Engineer: What is the target?

Analyst: It is an ABM domain-containing protein from the Bacteroidota/Chlorobiota group, possibly a single domain of a larger protein. The site combines strands rich in aromatic side chains with helices and a loop that carry many aspartates.

Engineer: The target sequence is: MGKVVFSIRYEVLEDKLEDYFDVIRELKNIIDAEELEDYKVYKVHGKKNQFAELYTFASQEAYDNFDDDPDERVDILMSKLSDLLKPGTSEYLTLKEI

The starting binder, an antibody Fv, is: VH: QVQLQQPGAELVRPGASVKLSCKASGYISNFAIINWFKQRPDQGLEWIGRILWGFEATHYNQKFKDKAILTVDRSSSTAYMQLSSLTSEDSAVYYCTRNKELGDPNSALGYWGQGTSVTVSS VL: DVVMTQTPLSLPVSLGDQASISCRSSQTVEDDDGITYLHWYLQKPGQSPKLLIYKVSNRDSGVPDRFSGSGSGTDFTLKISRVEAEDLGVYFCSQSLEDPPTFGGGTKLEIK

Here is the predicted structure of the unmutated complex.
């Protein structure tokens, strides 16, 4: 059983880009959980205002346990992030390592 | 553990819209997927669509694409389904559910609200 | 859409009997990793459905071991080794590999 990656790709509202980068910076600083092996955020090459977050877990069980006892600060930041996204542009995939 | 709370009944007029609520009584993960189902006694359970809690990524059954709109209000811990242009065909019990496995749209449905009975009066 | 066909539609039993419910899918519901997305739910009168068995044979938390699931391909079975009064209601199989996820028409487990 390999690693599991949750990927979420979206477009950020053009006038909210600075707020988005502030939220991501703070998320990167504080997101830390035993279940979460890695958290990376990418700009989509060749596109405007499009980004992807990748959450890496050691297993599906780790992923399922990741958010059982959440850090309230992380939850607040994710709530802020959701308000910055262009509606209807979010796409996600759960990926399993081969 | 999350519990999903739905109002028991809604009585609405033909042609109107209704917004059905699904309130999480505890913490619900940003990676949770909320599905919505329609149940009529003679037609079983039909999937309407799903929404990813933290990012509002939606997928709809094509049959309901022009009927239903799914949203989340994180501040009130409530998912919503708005049904428009109501007819007697929309009279049913509507359930919200959360997937058992986070971030997996193929997951079994581990948590169910108690359902809202919508009656469209003629 | 993947059609889920359950038999029987009604299953009268005496308490203590073994019960067996069949589910057939119109196509396989197995992903490339060999995972079969076939699940079983129980809906008691006046209640919402509750998950019993997921991915063919895995019991959900709190489900008694008298419930077991099996099957492969397109043919699946739910068995109850000794029916108790709290087991009465409508059983649904469901697939969740293909959108839209779909349910069988249900099997009503009822007293003779």
């Amino acid at each position: 059983m390999g690693k599991v990656v949750f990927s979420i790709r979206y477009e950020v509202l053009e006038d909210k880009l600075e707020d988005y980068f502030d939220v991501i910076r703070e998320l990167k600083n504080i997101i830390d959980a035993e279940e979460l092996e890695d958290y990376k955020v990418y700009k989509v090459h060749g596109k405007k205002n499009q980004f992807a977050e990748l959450y890496t877990f050691a297993s599906q069980e780790a992923y399922d346990n990741f958010d059982d006892d959440p850090d309230e600060r992380v939850d607040i930041l994710m709530s802020k992030l959701s308000d910055l996204l262009k509606p209807g542009t979010s796409e996600y995939l759960t990926l399993k390592e081969i | 553990q999350v519990q999903l709370q739905q109002p028991g009944a809604e009585l609405v007029r033909p042609g109107a819209s209704v917004k059905l609520s699904c309130k999480a009584s505890g913490y619900i993960s940003n990676f949770a997927i909320i599905n919505w189902f329609k149940q009529r006694p003679d037609q079983g359970l039909e999937w309407i669509g799903r929404i990813l809690w933290g990012f509002e990524a939606t997928h709809y059954n094509q049959k309901f694409k022009d009927k239903a709109i799914l949203t989340v209000d994180r501040s009130s811990s409530t998912a919503y389904m708005q049904l428009s242009s109501l007819t007697s065909e929309d009279s049913a019990v509507y359930y919200c559910t959360r997937n058992k496995e986070l971030g997996d749209p193929n997951s079994a449905l581990g948590y169910w609200g108690q359902g809202t009975s919508v009656t469209v009066s003629s | 859409d993947v059609v889920m066909t359950q038999t029987p539609l009604s299953l009268p039993v005496s308490l203590g009997d073994q019960a067996s419910i069949s589910c057939r899918s119109s196509q396989t519901v197995e992903d490339d990793d060999g995972i079969t997305y076939l699940h079983w739910y129980l809906q008691k009168p006046g209640q919402s459905p509750k998950l019993l068995i997921y991915k063919v044979s895995n019991r959900d938390s709190g489900v008694p071991d008298r419930f077991s699931g099996s099957g492969s391909g397109t043919d699946f079975t739910l068995k109850i080794s000794r029916v108790e009064a709290e087991d009465l209601g409508v059983y649904f199989c469901s697939q969740s590999l293909e959108d839209p996820p779909t349910f069988g028409g249900g099997t009503k487990l009822e007293i003779k």

How should I read the residues and results?

Analyst: H: and L: mark the binder's heavy and light chains, and target residues have no prefix. Numbering runs sequentially along each chain, not by an antibody scheme. Every structure and binding outcome here is a computed prediction, and none comes from an experiment. Each variant is compared with the baseline, the best design so far.

Engineer: What does H:N30S do in CDR-H1?

Analyst: Predicted binding is about the same. H:N30 makes a backbone hydrogen bond with D67 and rests against M78, whereas serine only grazes M78. Those contacts seem dispensable here, and the baseline keeps asparagine.

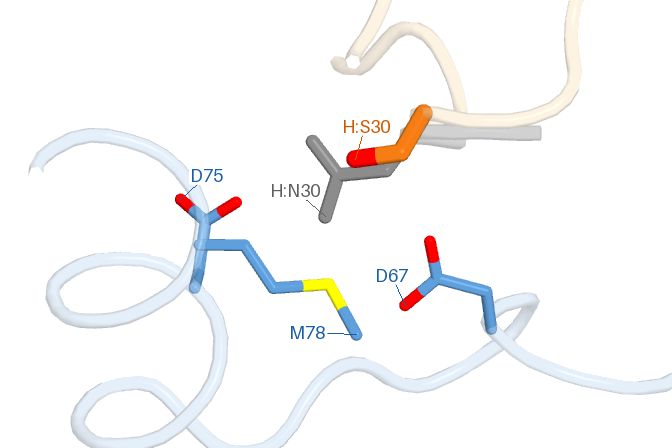
H:N30S near D67, D75 and M78, with the old side chain in gray, the new one in orange and target residues in blue. The close-ups each come from a single predicted structure, whose polar contacts are dashed; some don't hold up in repeat predictions, and the text doesn't count them.

Engineer: And H:L52Y, in CDR-H2?

Analyst: That variant is predicted to bind far worse. Leucine lies against F6 and Y92 on the strands, and with tyrosine there is no reliable bound structure to inspect. A longer, rigid ring with a polar tip may not fit between them, though that is an inference.

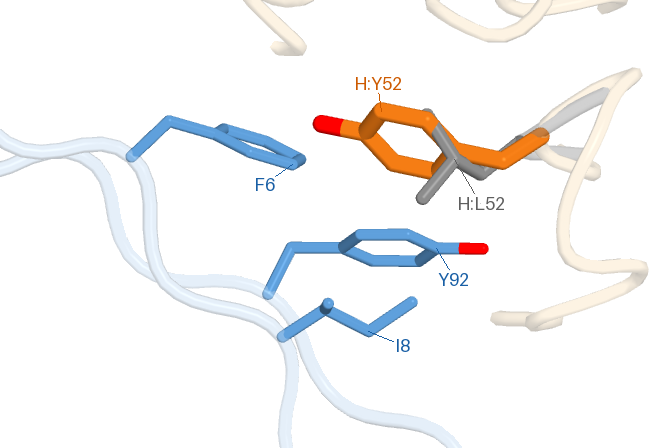
H:L52Y with F6, I8 and Y92.

Engineer: Back in CDR-H1, how does H:F31V fare?

Analyst: It too is predicted to bind far worse. H:F31 sits in an aromatic cluster of F6, Y55, Y63 and F66. The valine variant cannot be placed with confidence, plausibly because so short a side chain leaves that space unfilled.

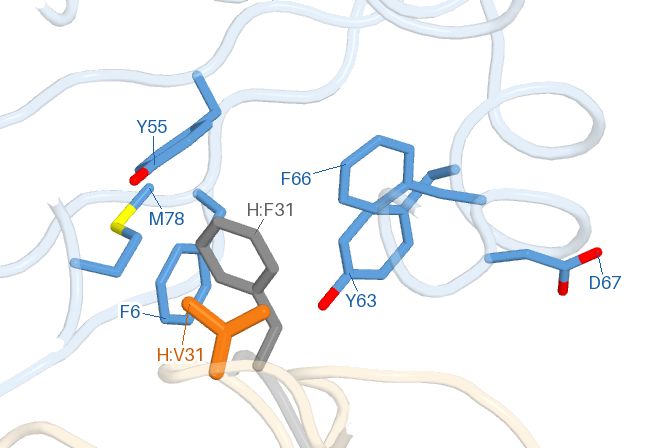
H:F31V with F6, Y55, Y63, F66, D67 and M78.

Engineer: What about H:N30A together with H:F55Q?

Analyst: The pair is predicted to bind far worse, and the modelled complex is too uncertain to give new contacts. In the baseline, H:N30 meets D67 and M78, while H:F55 in CDR-H2 covers I8 and Y10 and makes a backbone hydrogen bond with S90. Putting polar glutamine on that hydrophobic patch is a likely cost, especially as position 30 tolerates serine, but neither edit is tested alone.

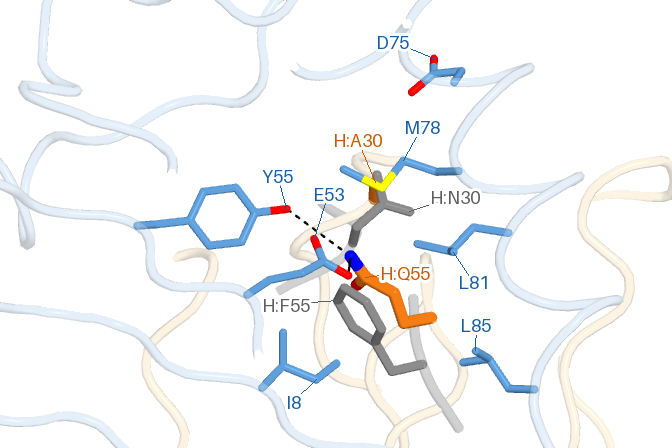
H:N30A and H:F55Q with I8, E53, Y55, D75, M78, L81 and L85.

Engineer: In CDR-H3, what comes of H:G103N?

Analyst: Predicted binding is essentially unchanged. Glycine makes a backbone hydrogen bond with T94. Asparagine makes one with Y63 instead and leans on F6 and Y63, while H:R50 and H:P105 pick up Y92. So there is room for a side chain, but a polar amide may gain little among aromatic rings. Glycine stays.

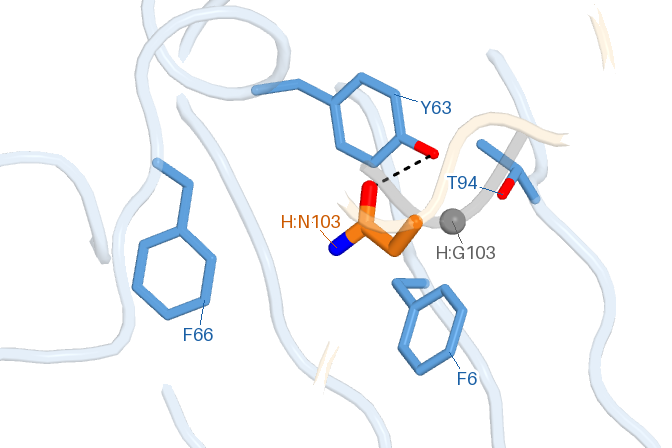
H:G103N with F6, Y63, F66 and T94.

Engineer: How about H:I33Y in CDR-H1?

Analyst: It is predicted to bind worse. Both side chains touch Y92. With tyrosine, H:R50 and H:H59 gain hydrogen bonds to Y92 and H:F55 reaches M78, but H:G103 loses its bond to T94. The larger ring may displace its neighbours, although the contacts do not clearly explain the decline.

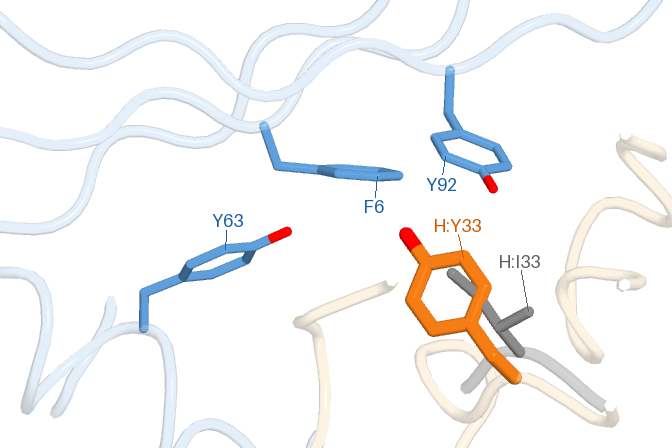
H:I33Y with F6, Y63 and Y92.

Engineer: And H:S29D in the same loop?

Analyst: The prediction is worse binding. Serine hydrogen-bonds to D67. Aspartate still touches D67 but loses that bond and brings a negative charge close to both D67 and D68. Repulsion from this acidic loop is the likely cause.

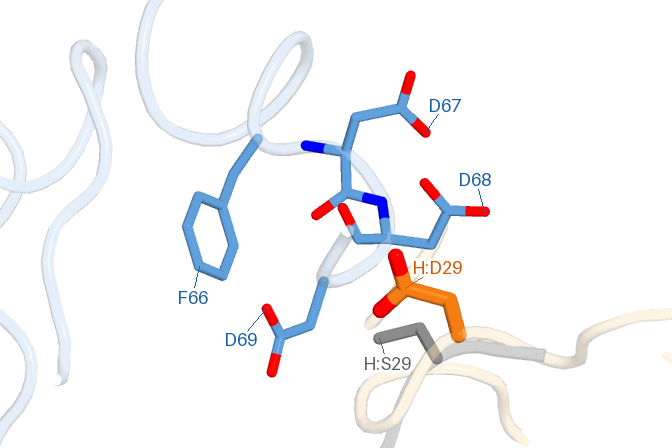
H:S29D with F66, D67, D68 and D69.

Engineer: What happens with H:F31I?

Analyst: That variant is predicted to bind worse. Isoleucine keeps F6 and Y63 but loses Y55 and F66. It holds up better than valine, which suggests that filling the cluster matters and that the broad ring does it more fully.

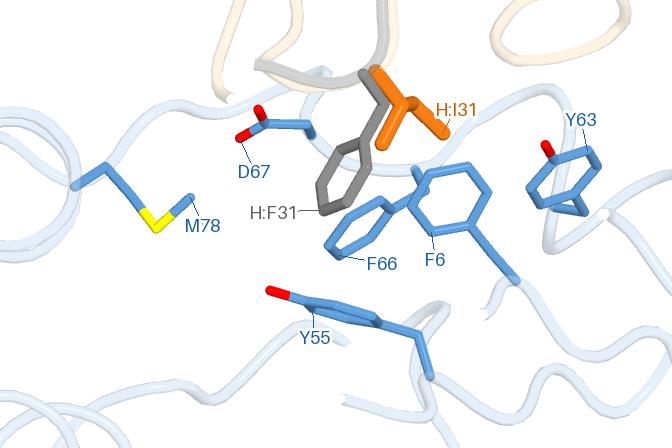
H:F31I with F6, Y55, Y63, F66, D67 and M78.

Engineer: Suppose H:F31L is combined with H:L52F?

Analyst: Together they are predicted to bind worse. H:L31 retains only F66 from the cluster, while H:F52 meets F6 and Y92 as leucine does. The binder shifts, so H:F55 gains F6 and Y55, but both it and H:A57 lose their contacts with S90. The result fits a preference for phenylalanine at 31, though the two edits cannot be separated. The starting design remains the baseline.

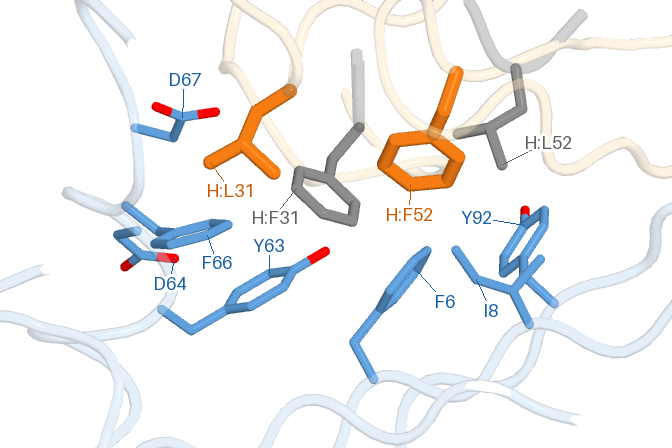
H:F31L and H:L52F with F6, I8, Y63, D64, F66, D67 and Y92.

Engineer: What does H:E101Y do in CDR-H3?

Analyst: It is predicted to bind better. Glutamate holds a negative charge near D64, on a helix, whereas neutral tyrosine lies against that residue. Trading repulsion for packing probably helps. Elsewhere, H:Y27 and H:F31 engage D68, H:L102 reaches F66, and the backbone bond of H:G103 moves from T94 to Y63. This variant becomes the baseline.

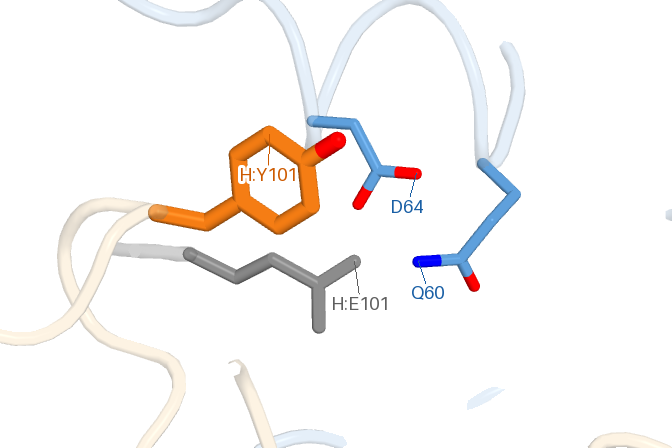
H:E101Y with Q60 and D64.

Engineer: From there, what about H:Y27F in CDR-H1 with H:G103D?

Analyst: This pair is predicted to bind far worse. H:Y27 hydrogen-bonds to D68 and touches P70, while phenylalanine, lacking the hydroxyl, contacts D69 instead. H:D103 keeps the backbone bond to Y63, adds another hydrogen bond to it, and presses against F6 and Y63. Burying a charge among rings could cost more than those contacts return, but the lost bond to D68 may also contribute.

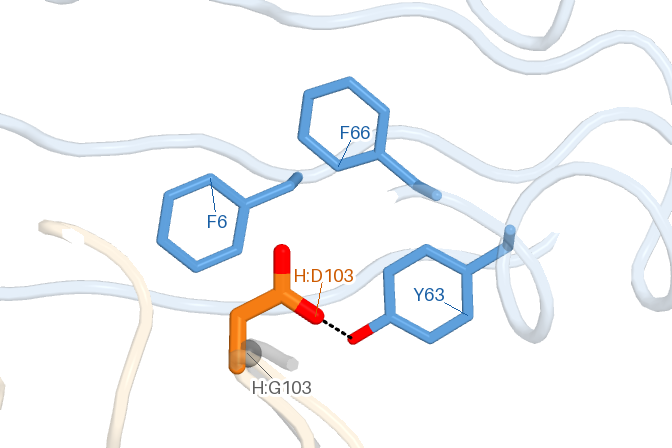
H:G103D, one of the two edits, with F6, Y63 and F66.

Engineer: And H:Y101D?

Analyst: It is predicted to bind worse. Tyrosine's contact with D64 disappears, and aspartate finds no stable partner. H:G103 regains T94, but H:Y27, H:S29 and H:F31 all let go of D68. Both acids tried here trail tyrosine, consistent with an acidic patch that favors a neutral neighbour. H:Y101 stays.

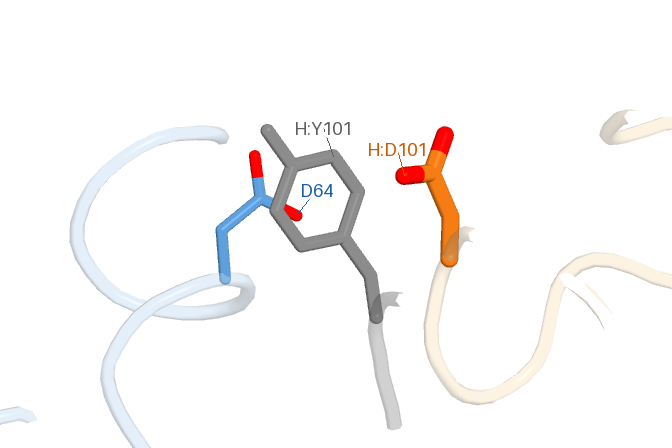
H:Y101D with D64.

Engineer: How does H:Y27R fare alongside H:G54L in CDR-H2?

Analyst: The combination is predicted to bind better. Like tyrosine, arginine touches P70, but it also forms salt bridges with D68 and D75 and hydrogen-bonds to the D68 backbone. H:G54 only brushes S82, whereas leucine reaches the hydrophobic I8 and M78. Nearby, H:N30 gains a hydrogen bond to D75 and H:F55 meets L81. Each edit suits its surroundings, so the credit cannot be divided. Both join the baseline.

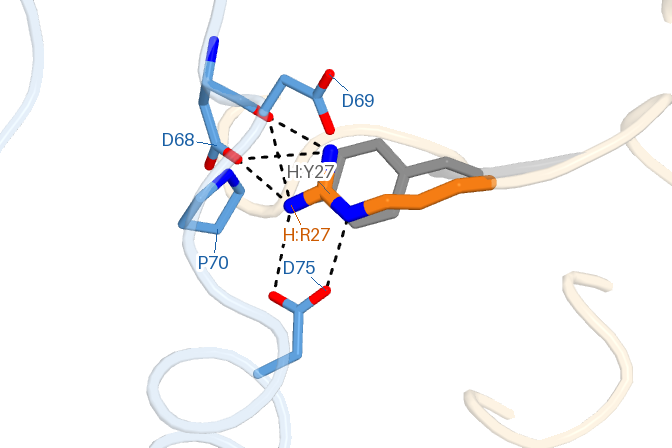
H:Y27R, one of the two edits, with D68, D69, P70 and D75.

Engineer: What comes of H:G103F?

Analyst: It is predicted to bind better. Glycine offers only its backbone bond to Y63, while phenylalanine nestles among F6, F57, Y63 and F66. H:F31 gives up F6, and H:L54 gains a backbone hydrogen bond with S82. A nonpolar side chain apparently profits from this pocket in a way asparagine does not. The edit is carried forward.

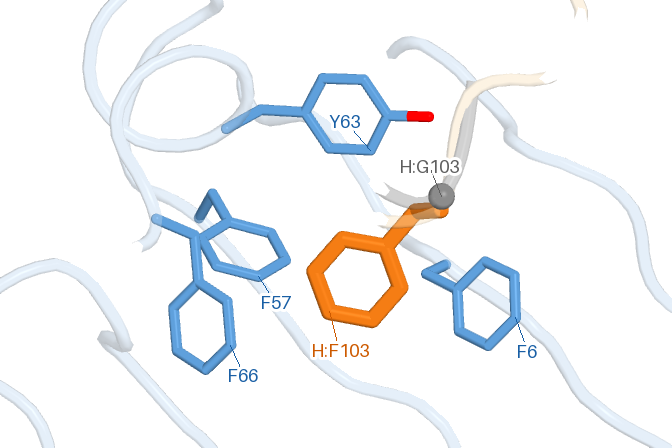
H:G103F with F6, F57, Y63 and F66.

Engineer: And H:F103L?

Analyst: Predicted binding stays about level. Leucine touches the same four aromatic residues, with some reshuffling elsewhere, such as H:R50 gaining Y92 as H:I33 loses it. Hydrophobic bulk therefore seems to matter more here than the ring itself. The baseline keeps phenylalanine.

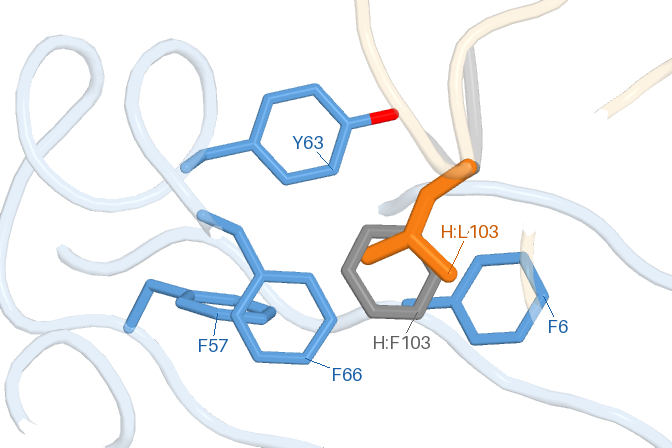
H:F103L with F6, F57, Y63 and F66.

Engineer: Which design is best overall?

Analyst: The one carrying H:Y27R, H:G54L, H:E101Y and H:G103F. It is predicted to bind far better than the start, and its interface is modelled with confidence. Its sequence is: VH: QVQLQQPGAELVRPGASVKLSCKASGRISNFAIINWFKQRPDQGLEWIGRILWLFEATHYNQKFKDKAILTVDRSSSTAYMQLSSLTSEDSAVYYCTRNKYLFDPNSALGYWGQGTSVTVSS VL: DVVMTQTPLSLPVSLGDQASISCRSSQTVEDDDGITYLHWYLQKPGQSPKLLIYKVSNRDSGVPDRFSGSGSGTDFTLKISRVEAEDLGVYFCSQSLEDPPTFGGGTKLEIK

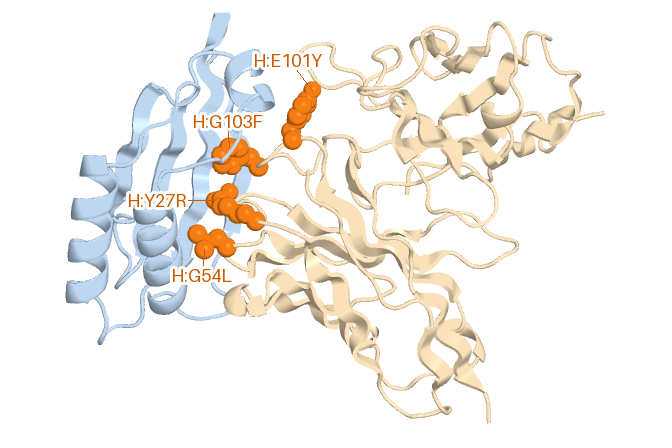
The final complex, with the target in pale blue, the binder in pale orange and the side chains that differ from the start as orange spheres.

Engineer: So what does this target want from a binder?

Analyst: The predictions favor a hydrophobic centre with neutral or positive residues along the acidic rim. The aromatic cluster of F6, Y55, F57, Y63 and F66 is best filled by H:F31 and by phenylalanine or leucine at H:103. Compact H:I33 and H:L52 suit Y92. H:F55 covers I8, Y10 and L85, and H:L54 lies against M78 and S82, though neither is tested alone.

At the rim, they favor tyrosine at H:101 beside D64 and a small hydrogen-bond donor at H:29. H:R27 pairs with D68 and D75, but its benefit is seen only together with H:L54. Untested salt bridges complete the modelled interface, joining H:R74 to D83, L:K55 to D64 and L:D33 to K96.

They disfavor acids at H:29 and H:101, smaller side chains at H:31, and tyrosine at H:33 or H:52. On the weaker evidence of paired edits, they also argue against glutamine at H:55 and aspartate at H:103.